# Nanobody mutations against a probable nicotinate-nucleotide adenylyltransferase

The target is a probable nicotinate-nucleotide adenylyltransferase from Nitriliruptoria.

Target sequence: MPARVGLLGGTFDPPHLGHLVVAESARVDLGLDEVRLLVAGDPWMKRTVGAPAHRVAMTRAAVAEDPHLSVDVRETARDGPTYTAQTLADLHADEPGTRWTFLLGADAVAALEQWHRPDDALAAAAFVAVTRPGHELHVAPRFADRVERLEVPRLEISSTDLRARYASGRSTRYLVPEAVDRYVRDHRLYVE

Starting nanobody, numbered sequentially rather than by an antibody scheme: QVQLVESGGGLVQAGGSLRLSCAASGRTLSDYIIGWFRQAPGKEREFVAAIRWSDGSTYYADSVKGRFTISRDNAKNTVYLQMNSLKPEDTAVYYCAARGDDWPFGLGVEGFAYWGQGTQVTVSS

The predicted pose of the binder on its target:
Amino acid sequence: MPARVGLLGGTFDPPHLGHLVVAESARVDLGLDEVRLLVAGDPWMKRTVGAPAHRVAMTRAAVAEDPHLSVDVRETARDGPTYTAQTLADLHADEPGTRWTFLLGADAVAALEQWHRPDDALAAAAFVAVTRPGHELHVAPRFADRVERLEVPRLEISSTDLRARYASGRSTRYLVPEAVDRYVRDHRLYVE
Amino acid sequence: QVQLVESGGGLVQAGGSLRLSCAASGRTLSDYIIGWFRQAPGKEREFVAAIRWSDGSTYYADSVKGRFTISRDNAKNTVYLQMNSLKPEDTAVYYCAARGDDWPFGLGVEGFAYWGQGTQVTVSS
């Protein structure tokens, strides 16, 4: 049977339970063998890291004990702009026969027309818009039949709030995995 | 749901300065990164500068470091790009864009889901 693998893109600065709940819910509801947390290769982040990226290390810590979740770091190693169509093409080249599912939020779905070569990306994977219950999804009409909708529990946890909590010494209990919290504290991330 | 409107473009002599503005509406920006991109005719859009709204952290492309400064005004919900020591190579349409700080739903530049209509900057010799 061909592997069925989901891709969940994120900055993961830090990763948190909100990310993991979406990943696991999508895996189960879509019947995927795994979901890979694809660590975003933001151009500015590549230049500020002198050692292995802390975001990669935290994301690995977040999923270390889950056999169905994994980390893909290919984007953190790229020079220049990153495009989903190219990333999917590279994944197909590296893992022929794998069936990819790309998971998006509502904002990204609304902007699909503006992506680089969006038709190539949509041909290379199943695209699934993950939403909170009761939230509307706006898809450009020409893509409407090529994007599936999935409602998942989306916790109101944000990396922005977590970074503020670390900076102020507020508790992050039950918001991040313990291994991530330990990594953040050991490396004194988000404190000044 | 975030609407972005650029202004401040125009014609300027090499060595001169311009300040671009990006006014945002529709949603608070607290969970967003706001960026400036530019596109010269026949070229791909390229990253110029970004600011993380939550803590004010800034990021710059190598080609503009030391010449351009991005800043924000929380009260006006506005981002600025101060462009100094302009060169003819800076000629482009400049776009303001926004992405989620926590959940980039495209990779790299495609994580910027909201875009303005652009403002032309022309630097003459």

Nothing here is measured in a lab: every structure and every effect is a computational prediction.

## The CDR3 loop

Round 1 makes D101I in the starting nanobody, the first baseline, and is predicted to bind worse. Binder D101 forms a salt bridge with target R163 and a hydrogen bond to target T160. Isoleucine can make neither, which probably explains the loss, and the pose shifts. D101 stays.

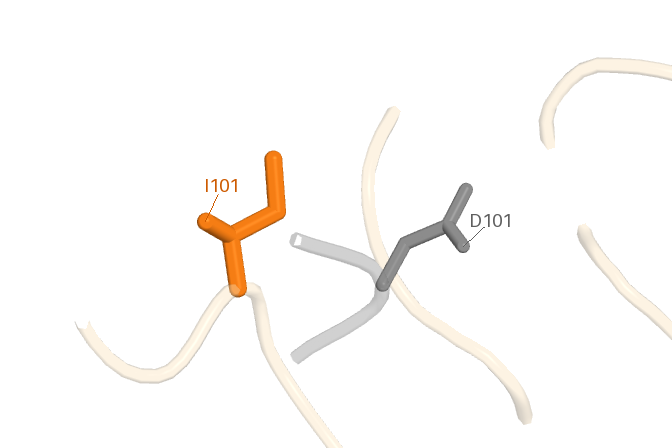
D101I, with the old binder laid onto the new pose, the old side chain gray and the new one orange; target residues, blue in close-ups, are too distant to be drawn here. Throughout, dashed lines are the polar contacts of just the one model drawn; the text goes by what most predictions agree on, which may be fewer bonds.

In round 2, V109I is a predicted gain and becomes the baseline. Both side chains rest against target Y83. The extra methyl group may cover that ring better, though the contacts show no clear difference.

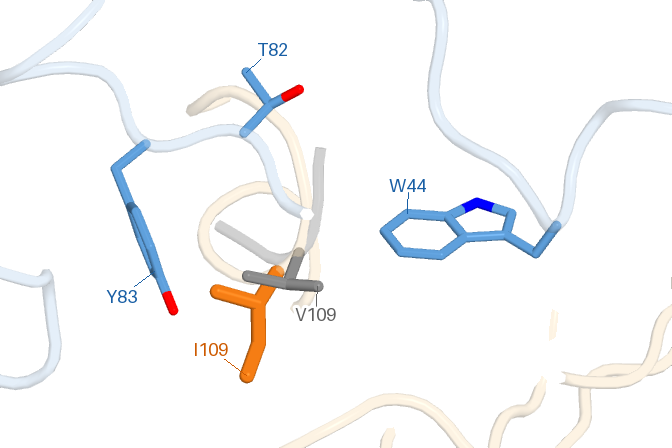
V109I with target W44, T82 and Y83.

Round 3, G108A, is disfavored by the calculation and dropped. Alanine keeps glycine's backbone hydrogen bond to target D42 and adds contact with target T82, so the contacts do not explain the result. The loop may need glycine's backbone freedom.

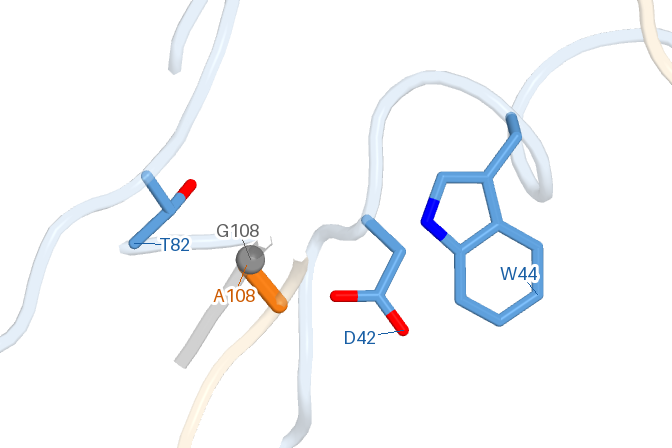
G108A with target D42, W44 and T82.

P104L, in round 4, is predicted to stabilize the complex and is carried forward. Proline lies against target L8 and L104 and shares a backbone hydrogen bond with target G105. Leucine keeps that bond, adds another to target G9, and nestles among target L103, L104 and V130. Its longer hydrophobic side chain and its backbone NH, which proline lacks, plausibly both help.

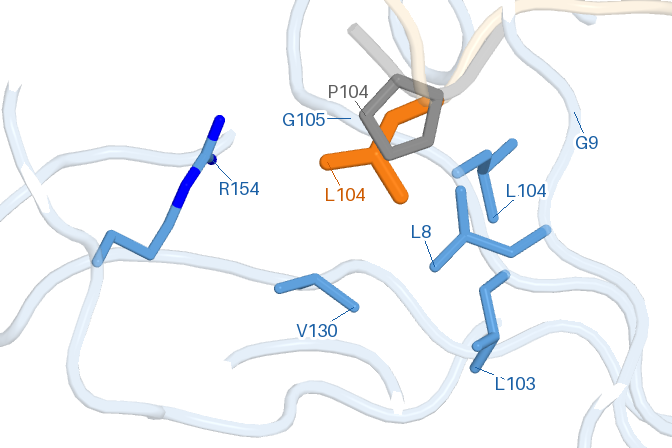
P104L among target L8, G9, L103, L104, G105 and V130.

With G108E in round 5, predicted binding is sharply reduced, so glycine stays. Where glycine only grazes target E75 and T82, glutamate presses against target G41 and P43 and hydrogen-bonds to the target backbone at D42 and T82. The pose shifts, and binder L104 loses its bond to target G9. Making room for the side chain seems to disturb the rest of the loop.

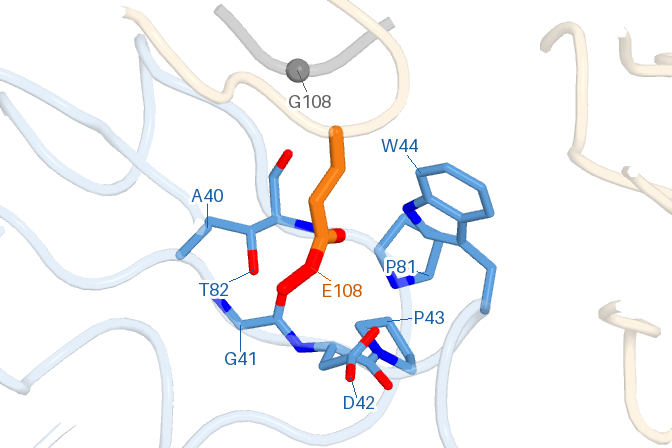
G108E near target G41, D42, P43 and T82, with the old binder laid onto the new pose.

Round 6 tries I109S, a large predicted loss that is not kept. Isoleucine leans on target Y83 and makes a backbone hydrogen bond with target T82, whereas serine hardly reaches either. A bulky nonpolar side chain probably helps hold this stretch in place.

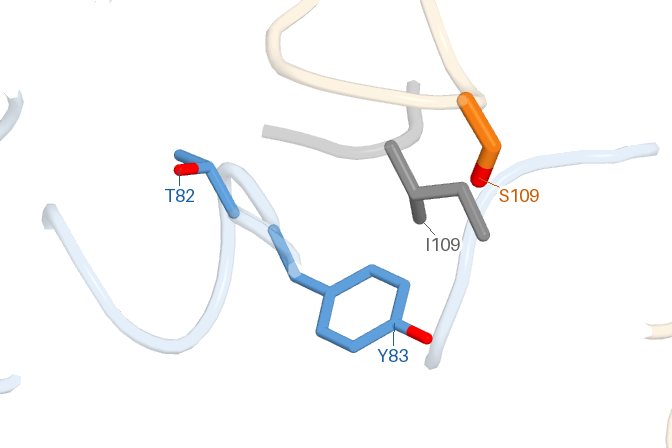
I109S beside target T82 and Y83.

In round 7, G108D is predicted to destabilize the complex and is discarded. Aspartate meets target P43 and T82 and bonds to the latter's backbone. However, two backbone hydrogen bonds disappear, from binder L107 to target T84 and from binder I109 to target T82. Since neutral alanine also loses, the likely problem goes beyond charge to having a side chain here at all.

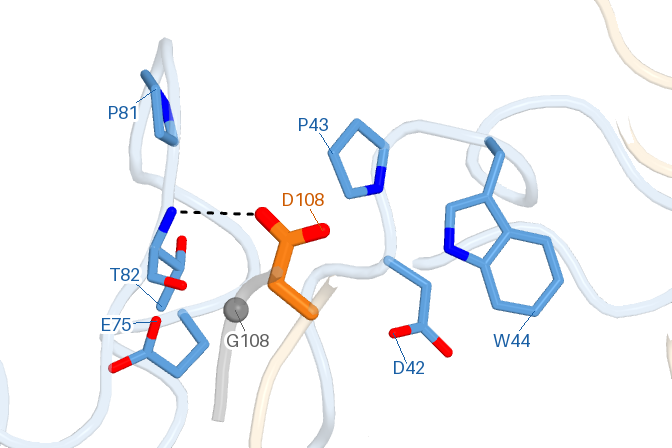
G108D with target D42, P43, E75 and T82.

## CDR2 and the target's W44 loop

Round 8, Y59H, leaves predicted binding essentially unchanged, and the baseline keeps tyrosine. Both rings contact target W44, and histidine also reaches target M45 and R47. Nearby, binder F37 gains contact with target W44 as binder A50 loses it, so the changes may roughly cancel.

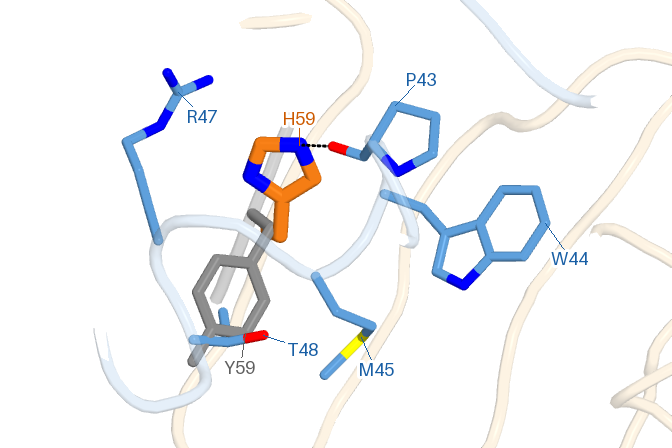
Y59H with target P43, W44, M45 and R47.

The calculation is largely indifferent to R52Y in round 9, so arginine remains. Binder R52 forms a salt bridge with target D13 but sits near the like charge of target R163. Tyrosine instead touches and hydrogen-bonds to target W44. Giving up both an attraction and a repulsion may explain the even result.

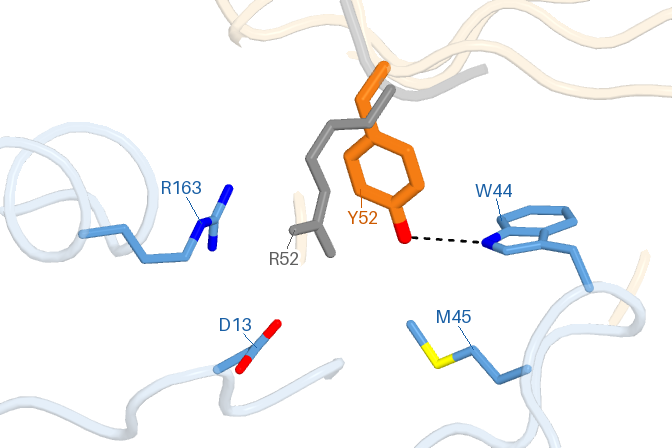
R52Y with target D13, W44, M45 and R163.

## CDR1 and the polar and nonpolar contacts of CDR3

Round 10, D31E/E110I, is predicted to bind far worse, and neither mutation is kept. In CDR1, D31 merely brushes target T160, and E31 finds no steady partner. Binder E110 lies against target Y83 and W115 and hydrogen-bonds to target T84 and the backbone of target H116. Isoleucine cannot make those bonds and ends up by target G41, D42 and P43. Losing this polar anchor is the likelier cause, but the mutations are not tested separately.

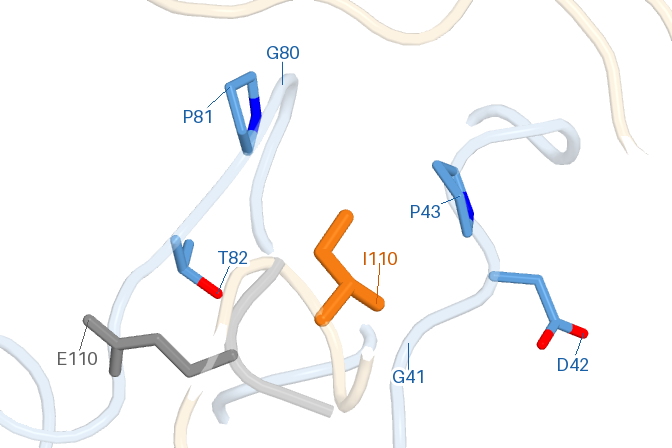
E110I near target G41, D42 and P43, with the old binder laid onto the new pose.

Round 11, W103F/E110D, is predicted to bind better, and both mutations join the baseline. Phenylalanine retains tryptophan's contacts with target L8, H19 and V22 but not G18. Aspartate retains glutamate's partners and adds a hydrogen bond from its own backbone to target W115. The shorter acid may draw the loop closer, although this round alone cannot assign the credit.

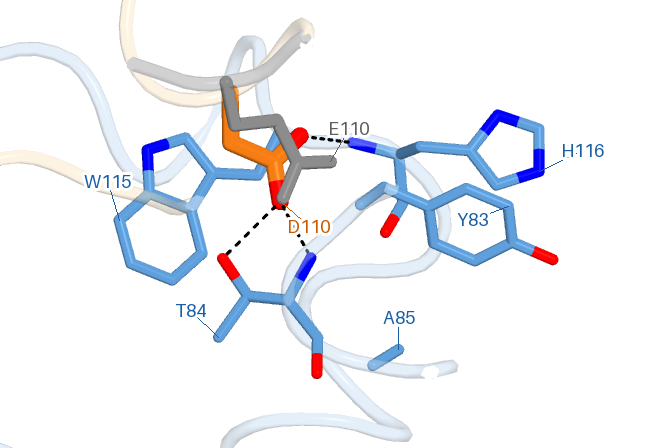
E110D with target Y83, T84, A85, W115 and H116.

After the reversal F103W in round 12, predicted binding is about the same, and F103 stays. Tryptophan regains contact with target G18, while binder L104 loses touch with target V130. Either aromatic ring appears to suit the site, which points to E110D as the main source of the preceding gain.

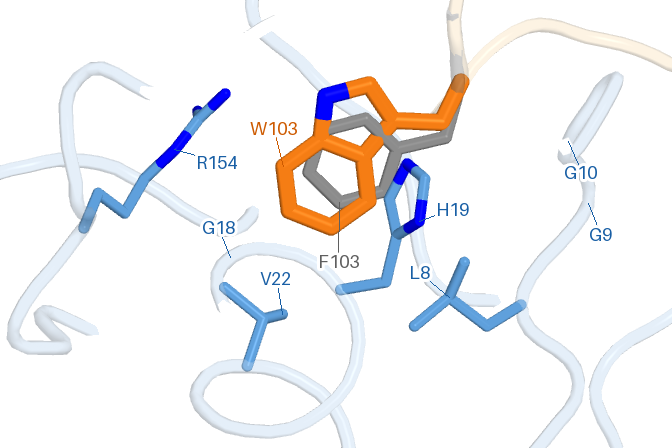
F103W among target L8, G18, H19 and V22.

L107R, in round 13, makes no clear difference to predicted binding and is not adopted. Leucine sits among target L38, T84, T87 and F102. Arginine preserves most of that packing, adding a salt bridge with target E75 and a hydrogen bond to the backbone of target L38. These may just repay the cost of placing a charge among nonpolar residues.

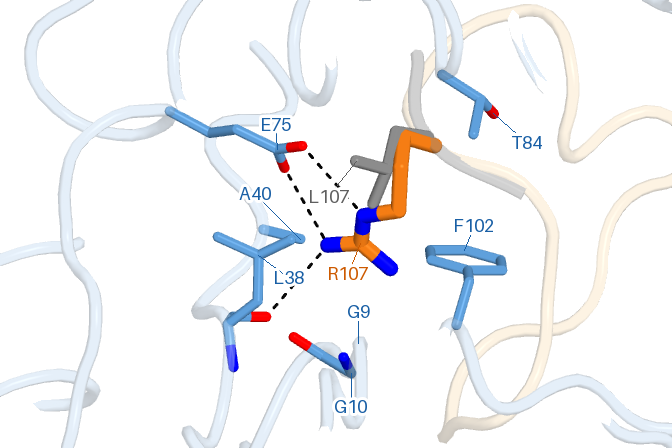
L107R with target G9, L38, E75, T84 and F102.

Round 14 combines D101V/D110E and is strongly disfavored by the calculation, so the baseline stands. Valine forfeits the salt bridge with target R163, and glutamate gives up the backbone bond to target W115. The pose shifts, and binder R52 loses its salt bridge with target D13. Earlier rounds suggest that both mutations cost something, but their shares are unknown.

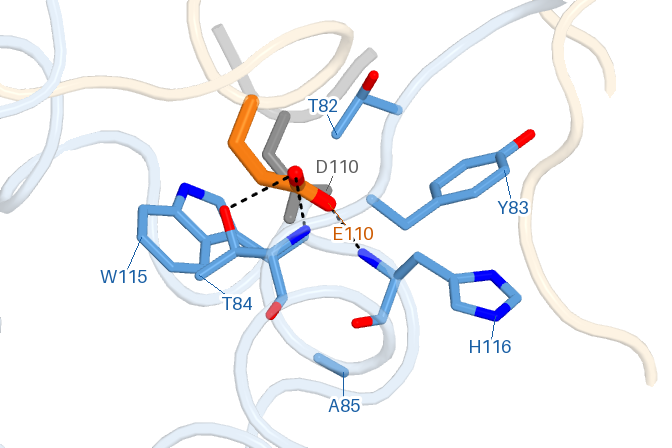
D110E with target Y83, T84, W115 and H116.

In round 15, D102R/F112Y brings a large predicted loss and is set aside. Binder D102 hydrogen-bonds to target T11, H16, H19 and S159, and arginine trades this network for a salt bridge with target D107. Binder F112 rests on target W44, whereas tyrosine has no lasting contact. Either change could be responsible, though the charge reversal looks more disruptive.

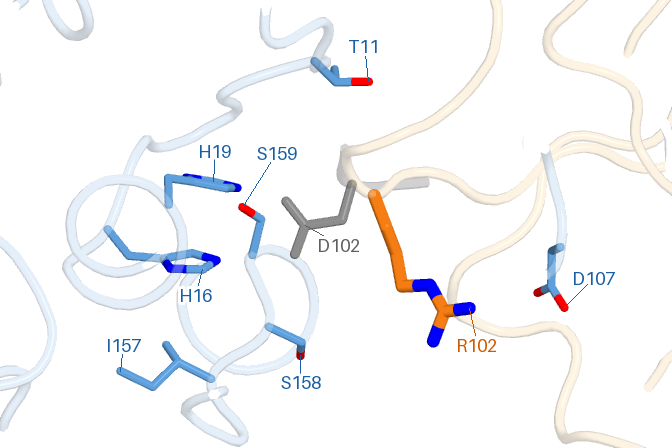
D102R with target T11, H16, H19, D107 and S159.

## The interface as a whole

The best design is the round 11 baseline, W103F/P104L/V109I/E110D. It has a confidently modelled interface and is predicted to bind far better than the starting nanobody.

Final sequence: QVQLVESGGGLVQAGGSLRLSCAASGRTLSDYIIGWFRQAPGKEREFVAAIRWSDGSTYYADSVKGRFTISRDNAKNTVYLQMNSLKPEDTAVYYCAARGDDFLFGLGIDGFAYWGQGTQVTVSS

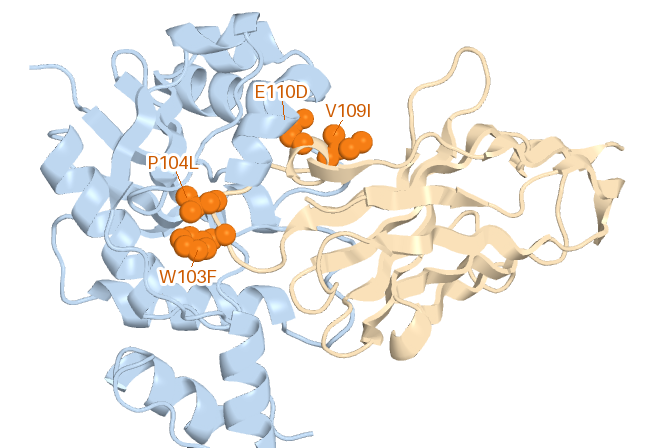
The final complex, with the target pale blue, the binder pale orange and side chains that differ from the start as orange spheres.

The predictions favor a CDR3 with a hydrophobic center flanked by acidic anchors. On one side, binder D101 pairs with target R163, and binder D102 bonds to target H16, H19 and S159. On the other, an acid at binder position 110, apparently best as aspartate, engages target T84, W115 and H116.

Between the anchors, the favored binder has phenylalanine or tryptophan at 103, leucine at 104 for packing and backbone bonding, glycine at 108 and isoleucine at 109. Position 107 accepts leucine or arginine. Binder F47, A50, Y59 and F112 surround target W44, and the CDR2 mutations tried nearby bring no predicted gain.

The predictions argue against adding a side chain at binder position 108, making 109 small and polar, or replacing the acidic anchors with hydrophobic or positive residues, although that last warning rests on paired mutations at 102 and 110.